Fitting a nanobody to a DUF2019 protein from Thermogutta

The site on this DUF2019 domain-containing protein from Thermogutta sp. posed a problem of mixed chemistry. Its helices and loops set aromatic and aliphatic side chains beside acids and amides, so a binder had to cover greasy surface without stranding polar groups away from water. All outcomes here were predicted from modeled complexes of the two proteins, and none was measured.

The target sequence: MEINDLEKLVQDYRTAALQTGLWNDAENANQAHDRLHKLYKILRTTPEGQEAISRLMADSDPYVRLWAASHSLFWKPDDARKVLEQIAACGGLLGFDAEMVLKEFDAGRLTFDY

The starting nanobody: QVQLQESGGGLVQPGGSLRLSCAASGRTLSTDDMSWFRQAPGKEREFVAVADWRYGSTFYADSVQGRFTVSRDDAKNTVYLQMNSLKPEDTAVYYCAILKEPSPINPIDYWGQGTQVTVSA

Predicted starting complex, target first:
Amino acid sequence: MEINDLEKLVQDYRTAALQTGLWNDAENANQAHDRLHKLYKILRTTPEGQEAISRLMADSDPYVRLWAASHSLFWKPDDARKVLEQIAACGGLLGFDAEMVLKEFDAGRLTFDY
Amino acid sequence: QVQLQESGGGLVQPGGSLRLSCAASGRTLSTDDMSWFRQAPGKEREFVAVADWRYGSTFYADSVQGRFTVSRDDAKNTVYLQMNSLKPEDTAVYYCAILKEPSPINPIDYWGQGTQVTVSA
Repeated sequence: MEINDLEKLVQDYRTAALQTGLWNDAENANQAHDRLHKLYKILRTTPEGQEAISRLMADSDPYVRLWAASHSLFWKPDDARKVLEQIAACGGLLGFDAEMVLKEFDAGRLTFDY
Repeated sequence: QVQLQESGGGLVQPGGSLRLSCAASGRTLSTDDMSWFRQAPGKEREFVAVADWRYGSTFYADSVQGRFTVSRDDAKNTVYLQMNSLKPEDTAVYYCAILKEPSPINPIDYWGQGTQVTVSA
């Protein structure tokens, strides 16, 4: 994967992840979910794509951190778990999502292969 | 087609209580994650509460924590929002919503019609 292609894909991933939090407009937020999933499926196929997602676990936006950690569970589980536990402790809808991701992962039911 | 209908709204004095109901047709709620949102005039819709079907976990917005309780009655295909110690800032249209499967980080799949709650002296 070319570095310029990687940087574009990661920026698009970040933008889509942020937009999933705009649930005032469910159609737009659901379209962002679809875009994010497609970008994740591309990025997950290489070590550099996986690492690029994992760097976003330190992002300033909580929805970006939530998605980056949820995806990174499959290649950096210890780091991703810490991030998800921190988000879960904050409560609210984000905290609910983080807790469910961890529970589904621990149960062996979490998948992004759809 | 899935339809969600909220009821139980009304006019209440500060400190009062209301119980909102959300009934579904075309879908069984017992295996759905359900959320409550609210929207005051001229404001963005905001999260209130969510209930998980599999683990029974509940989460609340900070502004309602300790005052609101979400519950469900699977036999009636209905979820409830018990609202106690109501304040004028709780005035809004309240919506229930079903989260979209199959991901635990679920977008909203369906919105209800909304029910008005007004808290005033």

Numbering runs sequentially along each chain, without an antibody scheme, and every mutation was in the binder. At the start, its CDR2 loop covered the target's Phe96 and Met100, CDR3 stretched from target Asn30 to Val101, and the framework lay against target Trp23 and Asn24. Each trial was compared with the baseline, the best design up to that point.

The first trial combined Thr28 to Ile, Glu101 to Lys, Pro104 to Val and Pro107 to Ile, and came out behind in the prediction. In CDR3, Pro104 had rested against target Met100, Val101 and Leu110, and Pro107 against His33; the other two residues had no steady partner. Replacing both prolines may have loosened the loop, but the variant could not be placed reliably.

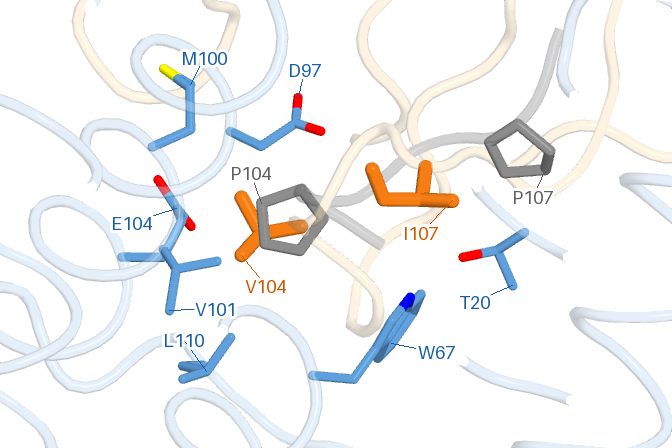
Pro104 to Val and Pro107 to Ile near target Trp67, Met100 and Val101, with old side chains gray, new ones orange and target residues blue. The close-ups each come from a single predicted structure, whose polar contacts are dashed; the discussion ignores those that don't recur across predictions.

Pro104 to Asn with Ile105 to Gly was predicted to diminish binding. Ile105 had nestled among the target's Leu66, Trp67, Asp97 and Val101. The new binding geometry was uncertain, though removing that side chain and making its neighbor polar would plausibly leave hydrophobic surface uncovered.

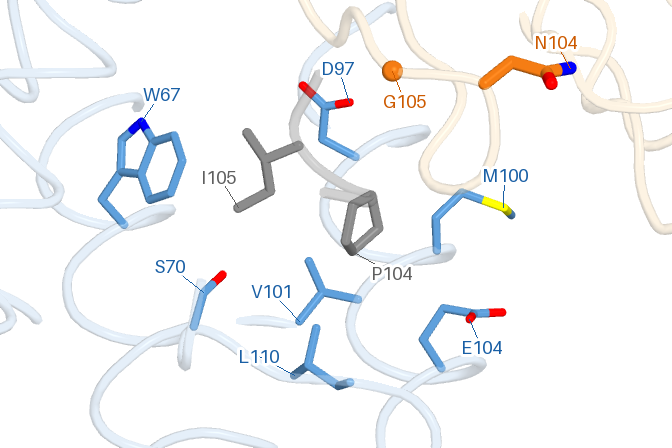
Pro104 to Asn and Ile105 to Gly, overlaid on the earlier pose near target Trp67, Met100 and Val101.

Arg54 to Thr, Phe59 to Tyr, Leu99 to Val and Ile108 to Val together came out far behind in the prediction. Arg54 had formed a salt bridge with target Glu104, and Phe59 had lain against Gly95, Phe96 and Glu99. Leu99 had only grazed target Phe96, while Ile108 hydrogen-bonded to Asn30 through its backbone. With no dependable model of the variant, no single cause could be identified.

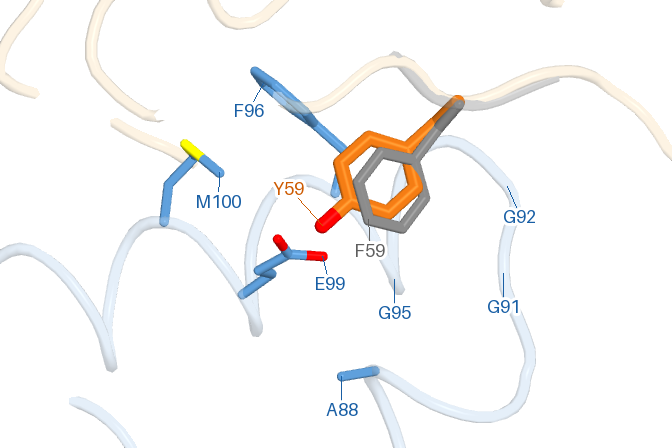
Phe59 to Tyr, overlaid on the earlier pose beside target Gly95, Phe96 and Glu99.

Changing Tyr55 to Gly gave what was expected to be a weaker binder. This CDR2 tyrosine had covered target Met100, Lys103 and Glu104 and hydrogen-bonded to Glu104 and Arg109. The variant's position was unresolved, but glycine offers neither a ring nor a hydroxyl for such a partly greasy, partly charged patch.

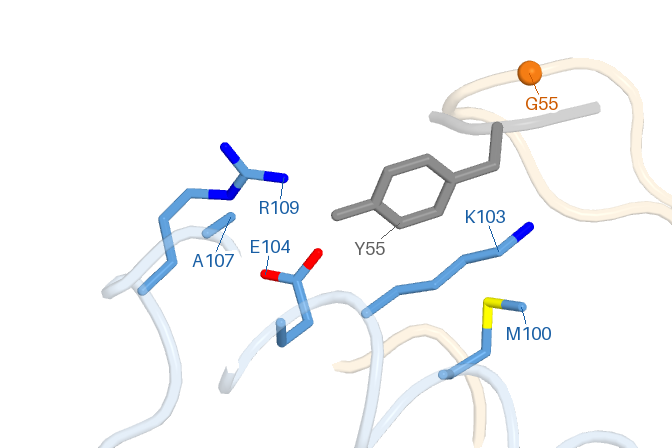
Tyr55 to Gly, overlaid on the earlier pose near target Met100, Lys103, Glu104 and Arg109.

Ile105 to Val, on its own, was predicted to diminish binding. Valine keeps the branched, hydrophobic character but is a carbon shorter. No trustworthy complex emerged, so it remained an inference that isoleucine's extra reach mattered among target Leu66, Trp67 and Val101.

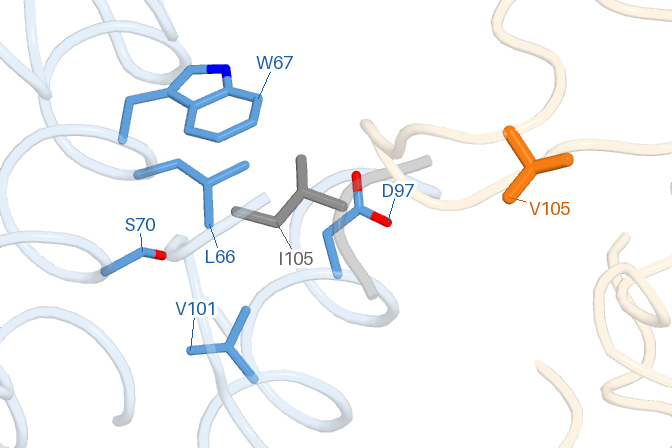
Ile105 to Val, overlaid on the earlier pose among target Leu66, Trp67, Asp97 and Val101.

Pairing Asp52 to Met with Phe59 to Tyr also came out behind in the prediction. Both original CDR2 residues had touched target Phe96, and Asp52 also met Met100. The larger replacements may have crowded this surface, although the modeling settled on no clear arrangement.

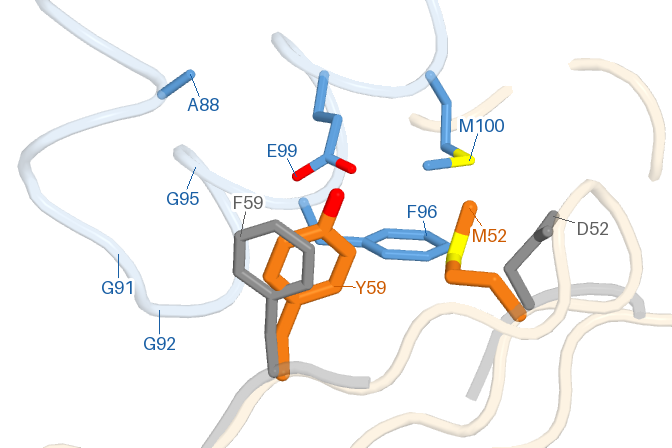
Asp52 to Met and Phe59 to Tyr, overlaid on the earlier pose near target Phe96 and Met100.

Asp52 to Asn was predicted to boost binding and entered the baseline. Asn52 stayed against target Met100 but left Phe96, which binder Ser57 now touched, and Tyr55 gained a hydrogen bond to the backbone of target Lys103. A neutral amide of nearly the same size probably cost less than a carboxylate to shield from water beside these hydrophobic residues.

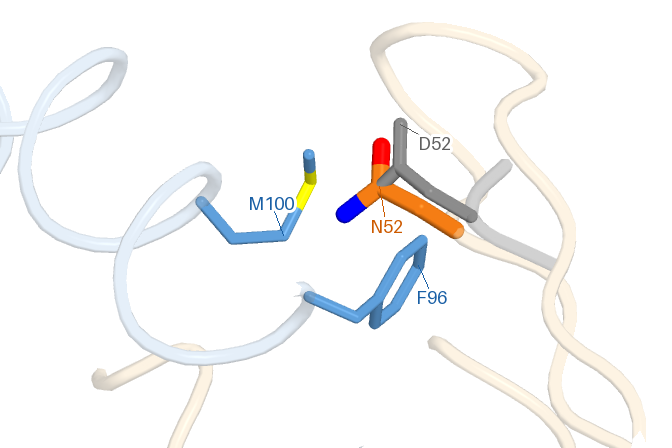
Asp52 to Asn beside target Phe96 and Met100.

Pro107 to Val left predicted binding about unchanged and was not kept. Valine retained the contact with target His33 and exchanged Asn30 for Trp67. Elsewhere in CDR3, contacts appeared with target Asp97 and disappeared with Thr111 and Phe112, so gains and losses may have canceled.

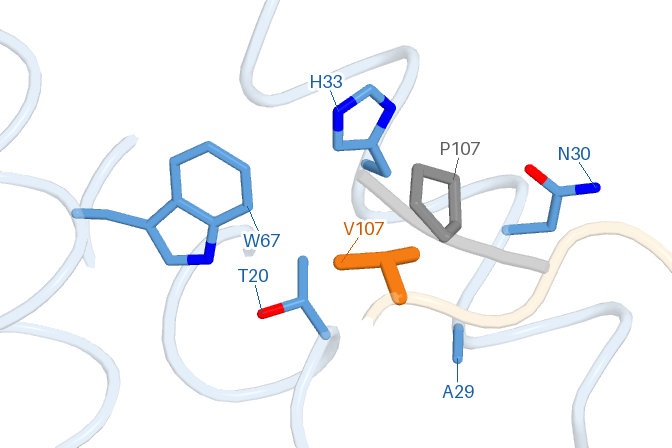
Pro107 to Val near target Asn30, His33 and Trp67.

The next trial joined Tyr55 to Asn, Ser57 to Tyr, Phe59 to Tyr and Ile105 to Phe, and was expected to give a much weaker binder. It removed Tyr55's ring from beside target Glu104, added bulk next to Phe96, and put an aromatic ring where isoleucine had met Trp67 and Val101. Any of these could have hurt, and the complex was too uncertain to tell.

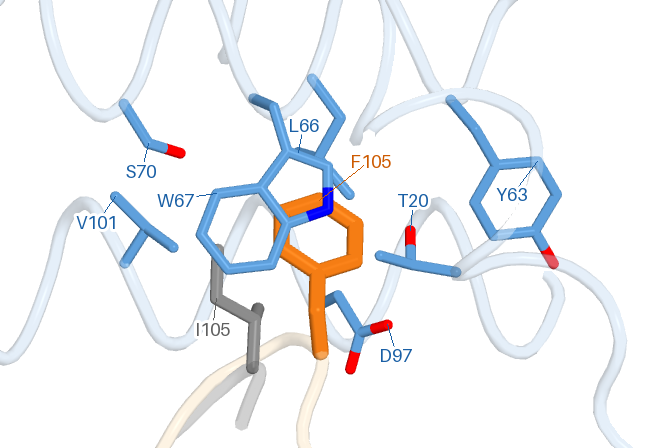
Ile105 to Phe among target Leu66, Trp67, Asp97 and Val101.

Ser57 to Arg came out roughly level in the prediction, so serine stayed. Arginine preserved the contacts with target Phe96 and Met100 and added a salt bridge to Glu99. The cost of ordering a long side chain and stripping water from both charges may have offset that attraction.

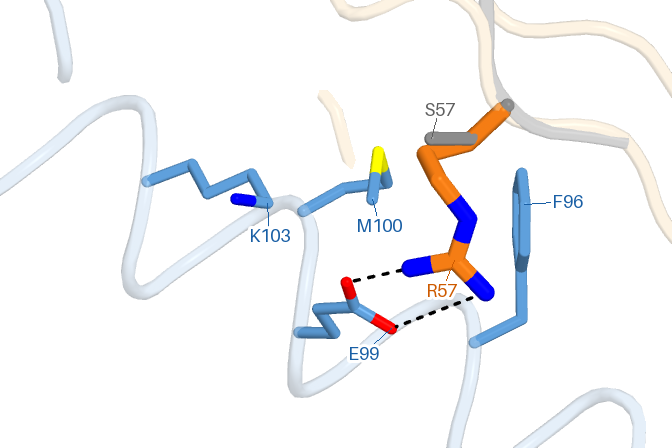
Ser57 to Arg near target Phe96, Glu99 and Met100.

Pro102 to Tyr with Pro107 to Ile came out ahead in the prediction, and both were carried forward. Where Pro102 had touched target Thr111 and Tyr114, tyrosine lay against His33 and hydrogen-bonded to Asn30. Ile107 reached target Thr20 and Ala29 as well as His33, while binder Asn106 gained hydrogen bonds to Asp97. The loop seemed to fit the helices better, though neither mutation could claim the credit alone.

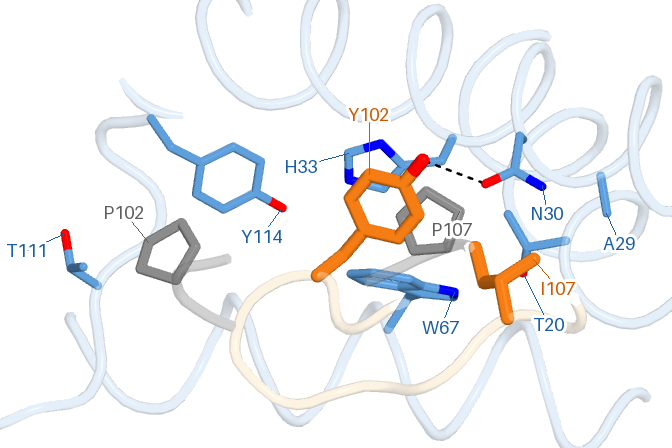
Pro102 to Tyr and Pro107 to Ile near target Thr20, Ala29, Asn30 and His33.

Pro104 to Ala was predicted to boost binding greatly and joined the baseline. Alanine held on to target Met100 and Val101 but lost Glu104, and binder Ile107 picked up Asn30. These modest shifts did not explain so large a gain. Perhaps a small side chain without proline's backbone restraint let the loop settle; the bulkier valine and asparagine had been tried only alongside other mutations.

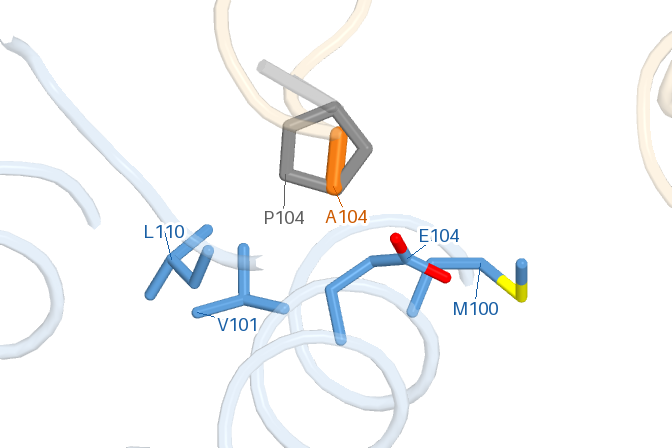
Pro104 to Ala beside target Met100, Val101 and Glu104.

With Phe59 changed to Leu, the design was expected to be a weaker binder. Leucine still touched target Gly92 and Phe96, trading Gly91 for Leu93, but binder Tyr55 lost Met100 and Tyr102 lost its hydrogen bond to Asn30. A flat ring may have suited this glycine-lined surface better than a branched chain.

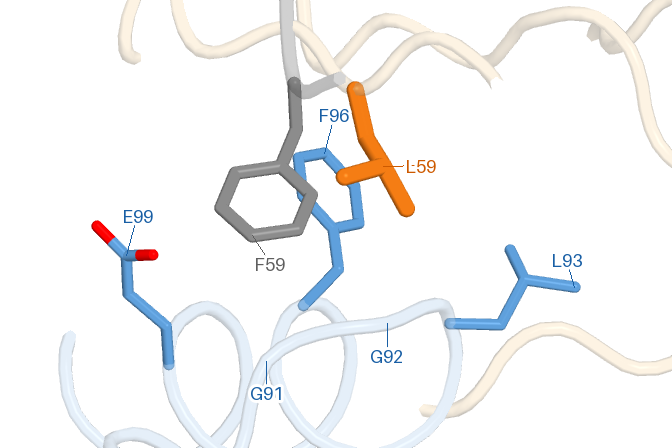
Phe59 to Leu near target Gly91, Gly92, Leu93 and Phe96.

Ile107 to Asn fell far behind in the prediction. Isoleucine had spanned target Thr20, Ala29, Asn30 and His33, whereas asparagine retained only His33. Its amide found no hydrogen bond to the target, so it probably gave up hydrophobic contact for nothing in return.

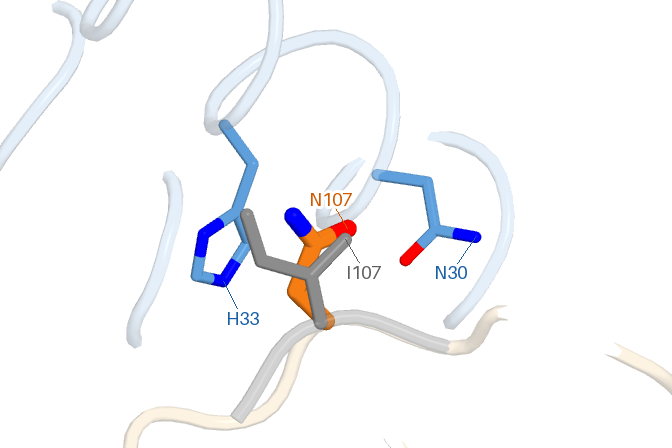
Ile107 to Asn near target Asn30 and His33, with the old binder overlaid on the new pose.

Ser57 to Thr with Ser103 to Gly was predicted to boost binding, making a new baseline. Ser57 had only brushed target Phe96, and threonine had no steady partner. Gly103 gave up serine's hydrogen bond to the backbone of target Thr111 and its contact with Phe112, merely skimming that loop, while binder Ala104 reached Glu104. The contacts offered little explanation, though glycine may have eased the turn in CDR3.

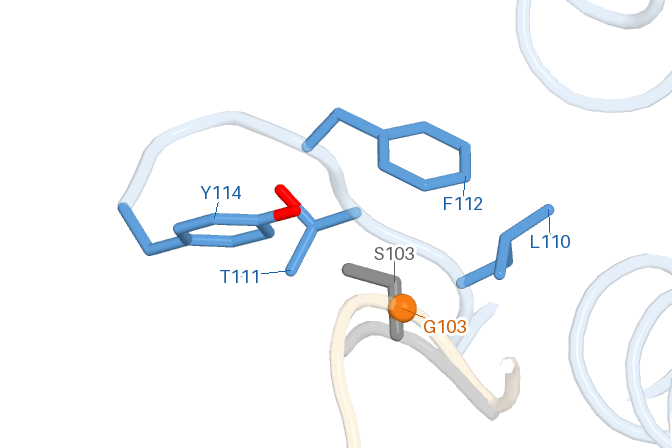
Ser103 to Gly beside target Leu110, Thr111, Phe112 and Tyr114.

Leu29 to Ile, Asn52 to Ser, Glu101 to Pro and Ile107 to Ser together came out ahead in the prediction, and all were kept. Binder positions 29 and 101 had no steady target contact before or after, and Ser52 touched Phe96 more lightly than asparagine had. Ser107 lost target Thr20 and Ala29 but kept His33 and hydrogen-bonded to Asn30, a bond asparagine had not made. Binder Arg54 lost both its salt bridge to Glu104 and its proximity to the like-charged Arg109. Pro101 may have steadied CDR3, but no mutation's contribution was isolated.

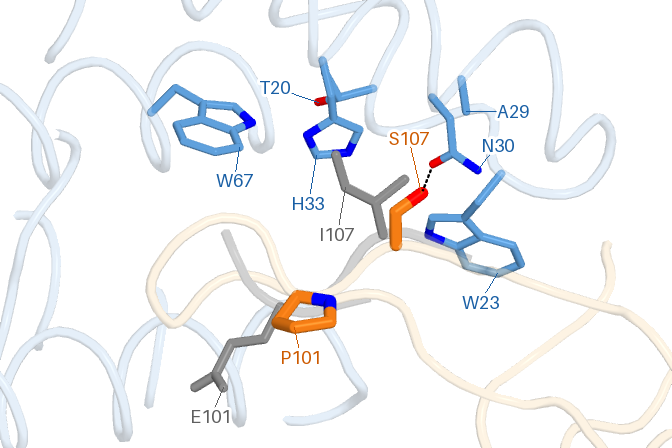
Ile107 to Ser and Glu101 to Pro, with target Thr20, Ala29, Asn30 and His33.

That design was the best overall, with a confidently modeled interface and far stronger predicted binding than the start. It carried Ile29, Ser52, Thr57, Pro101, Tyr102, Gly103, Ala104 and Ser107.

The final sequence: QVQLQESGGGLVQPGGSLRLSCAASGRTISTDDMSWFRQAPGKEREFVAVASWRYGTTFYADSVQGRFTVSRDDAKNTVYLQMNSLKPEDTAVYYCAILKPYGAINSIDYWGQGTQVTVSA

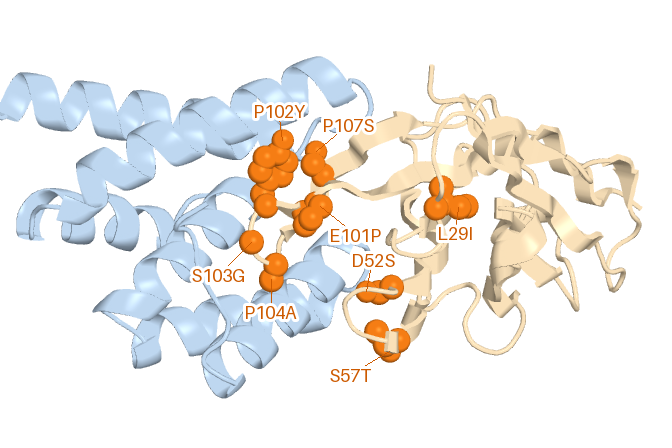
The final complex, with the target pale blue, the binder pale orange and side chains that differ from the start as orange spheres.

For this target, the predictions favored a hydrophobic core with well-placed polar partners around it. In CDR3, that meant Ile105 against target Leu66, Trp67 and Val101, and a small Ala104 against Met100 and Val101. Binder Asn106 hydrogen-bonded to target Asp97, and Tyr102 covered Asn30 and His33. At binder position 107, the favored designs had either isoleucine for hydrophobic contact or serine bonded to target Asn30. In CDR2, the predictions favored aromatic Tyr55 and Phe59 around target Phe96, with a small neutral residue at 52. The framework's Phe37, Arg45, Phe47 and Trp111, never varied, covered target Trp23, Asn24 and Leu93.

The predictions argued against shortening binder Ile105, stripping Tyr55, replacing Phe59 with leucine, or putting aspartate at 52 or asparagine at 107. Tyrosine at 59 appeared only in losing combinations, and an added salt bridge from position 57 brought no predicted gain.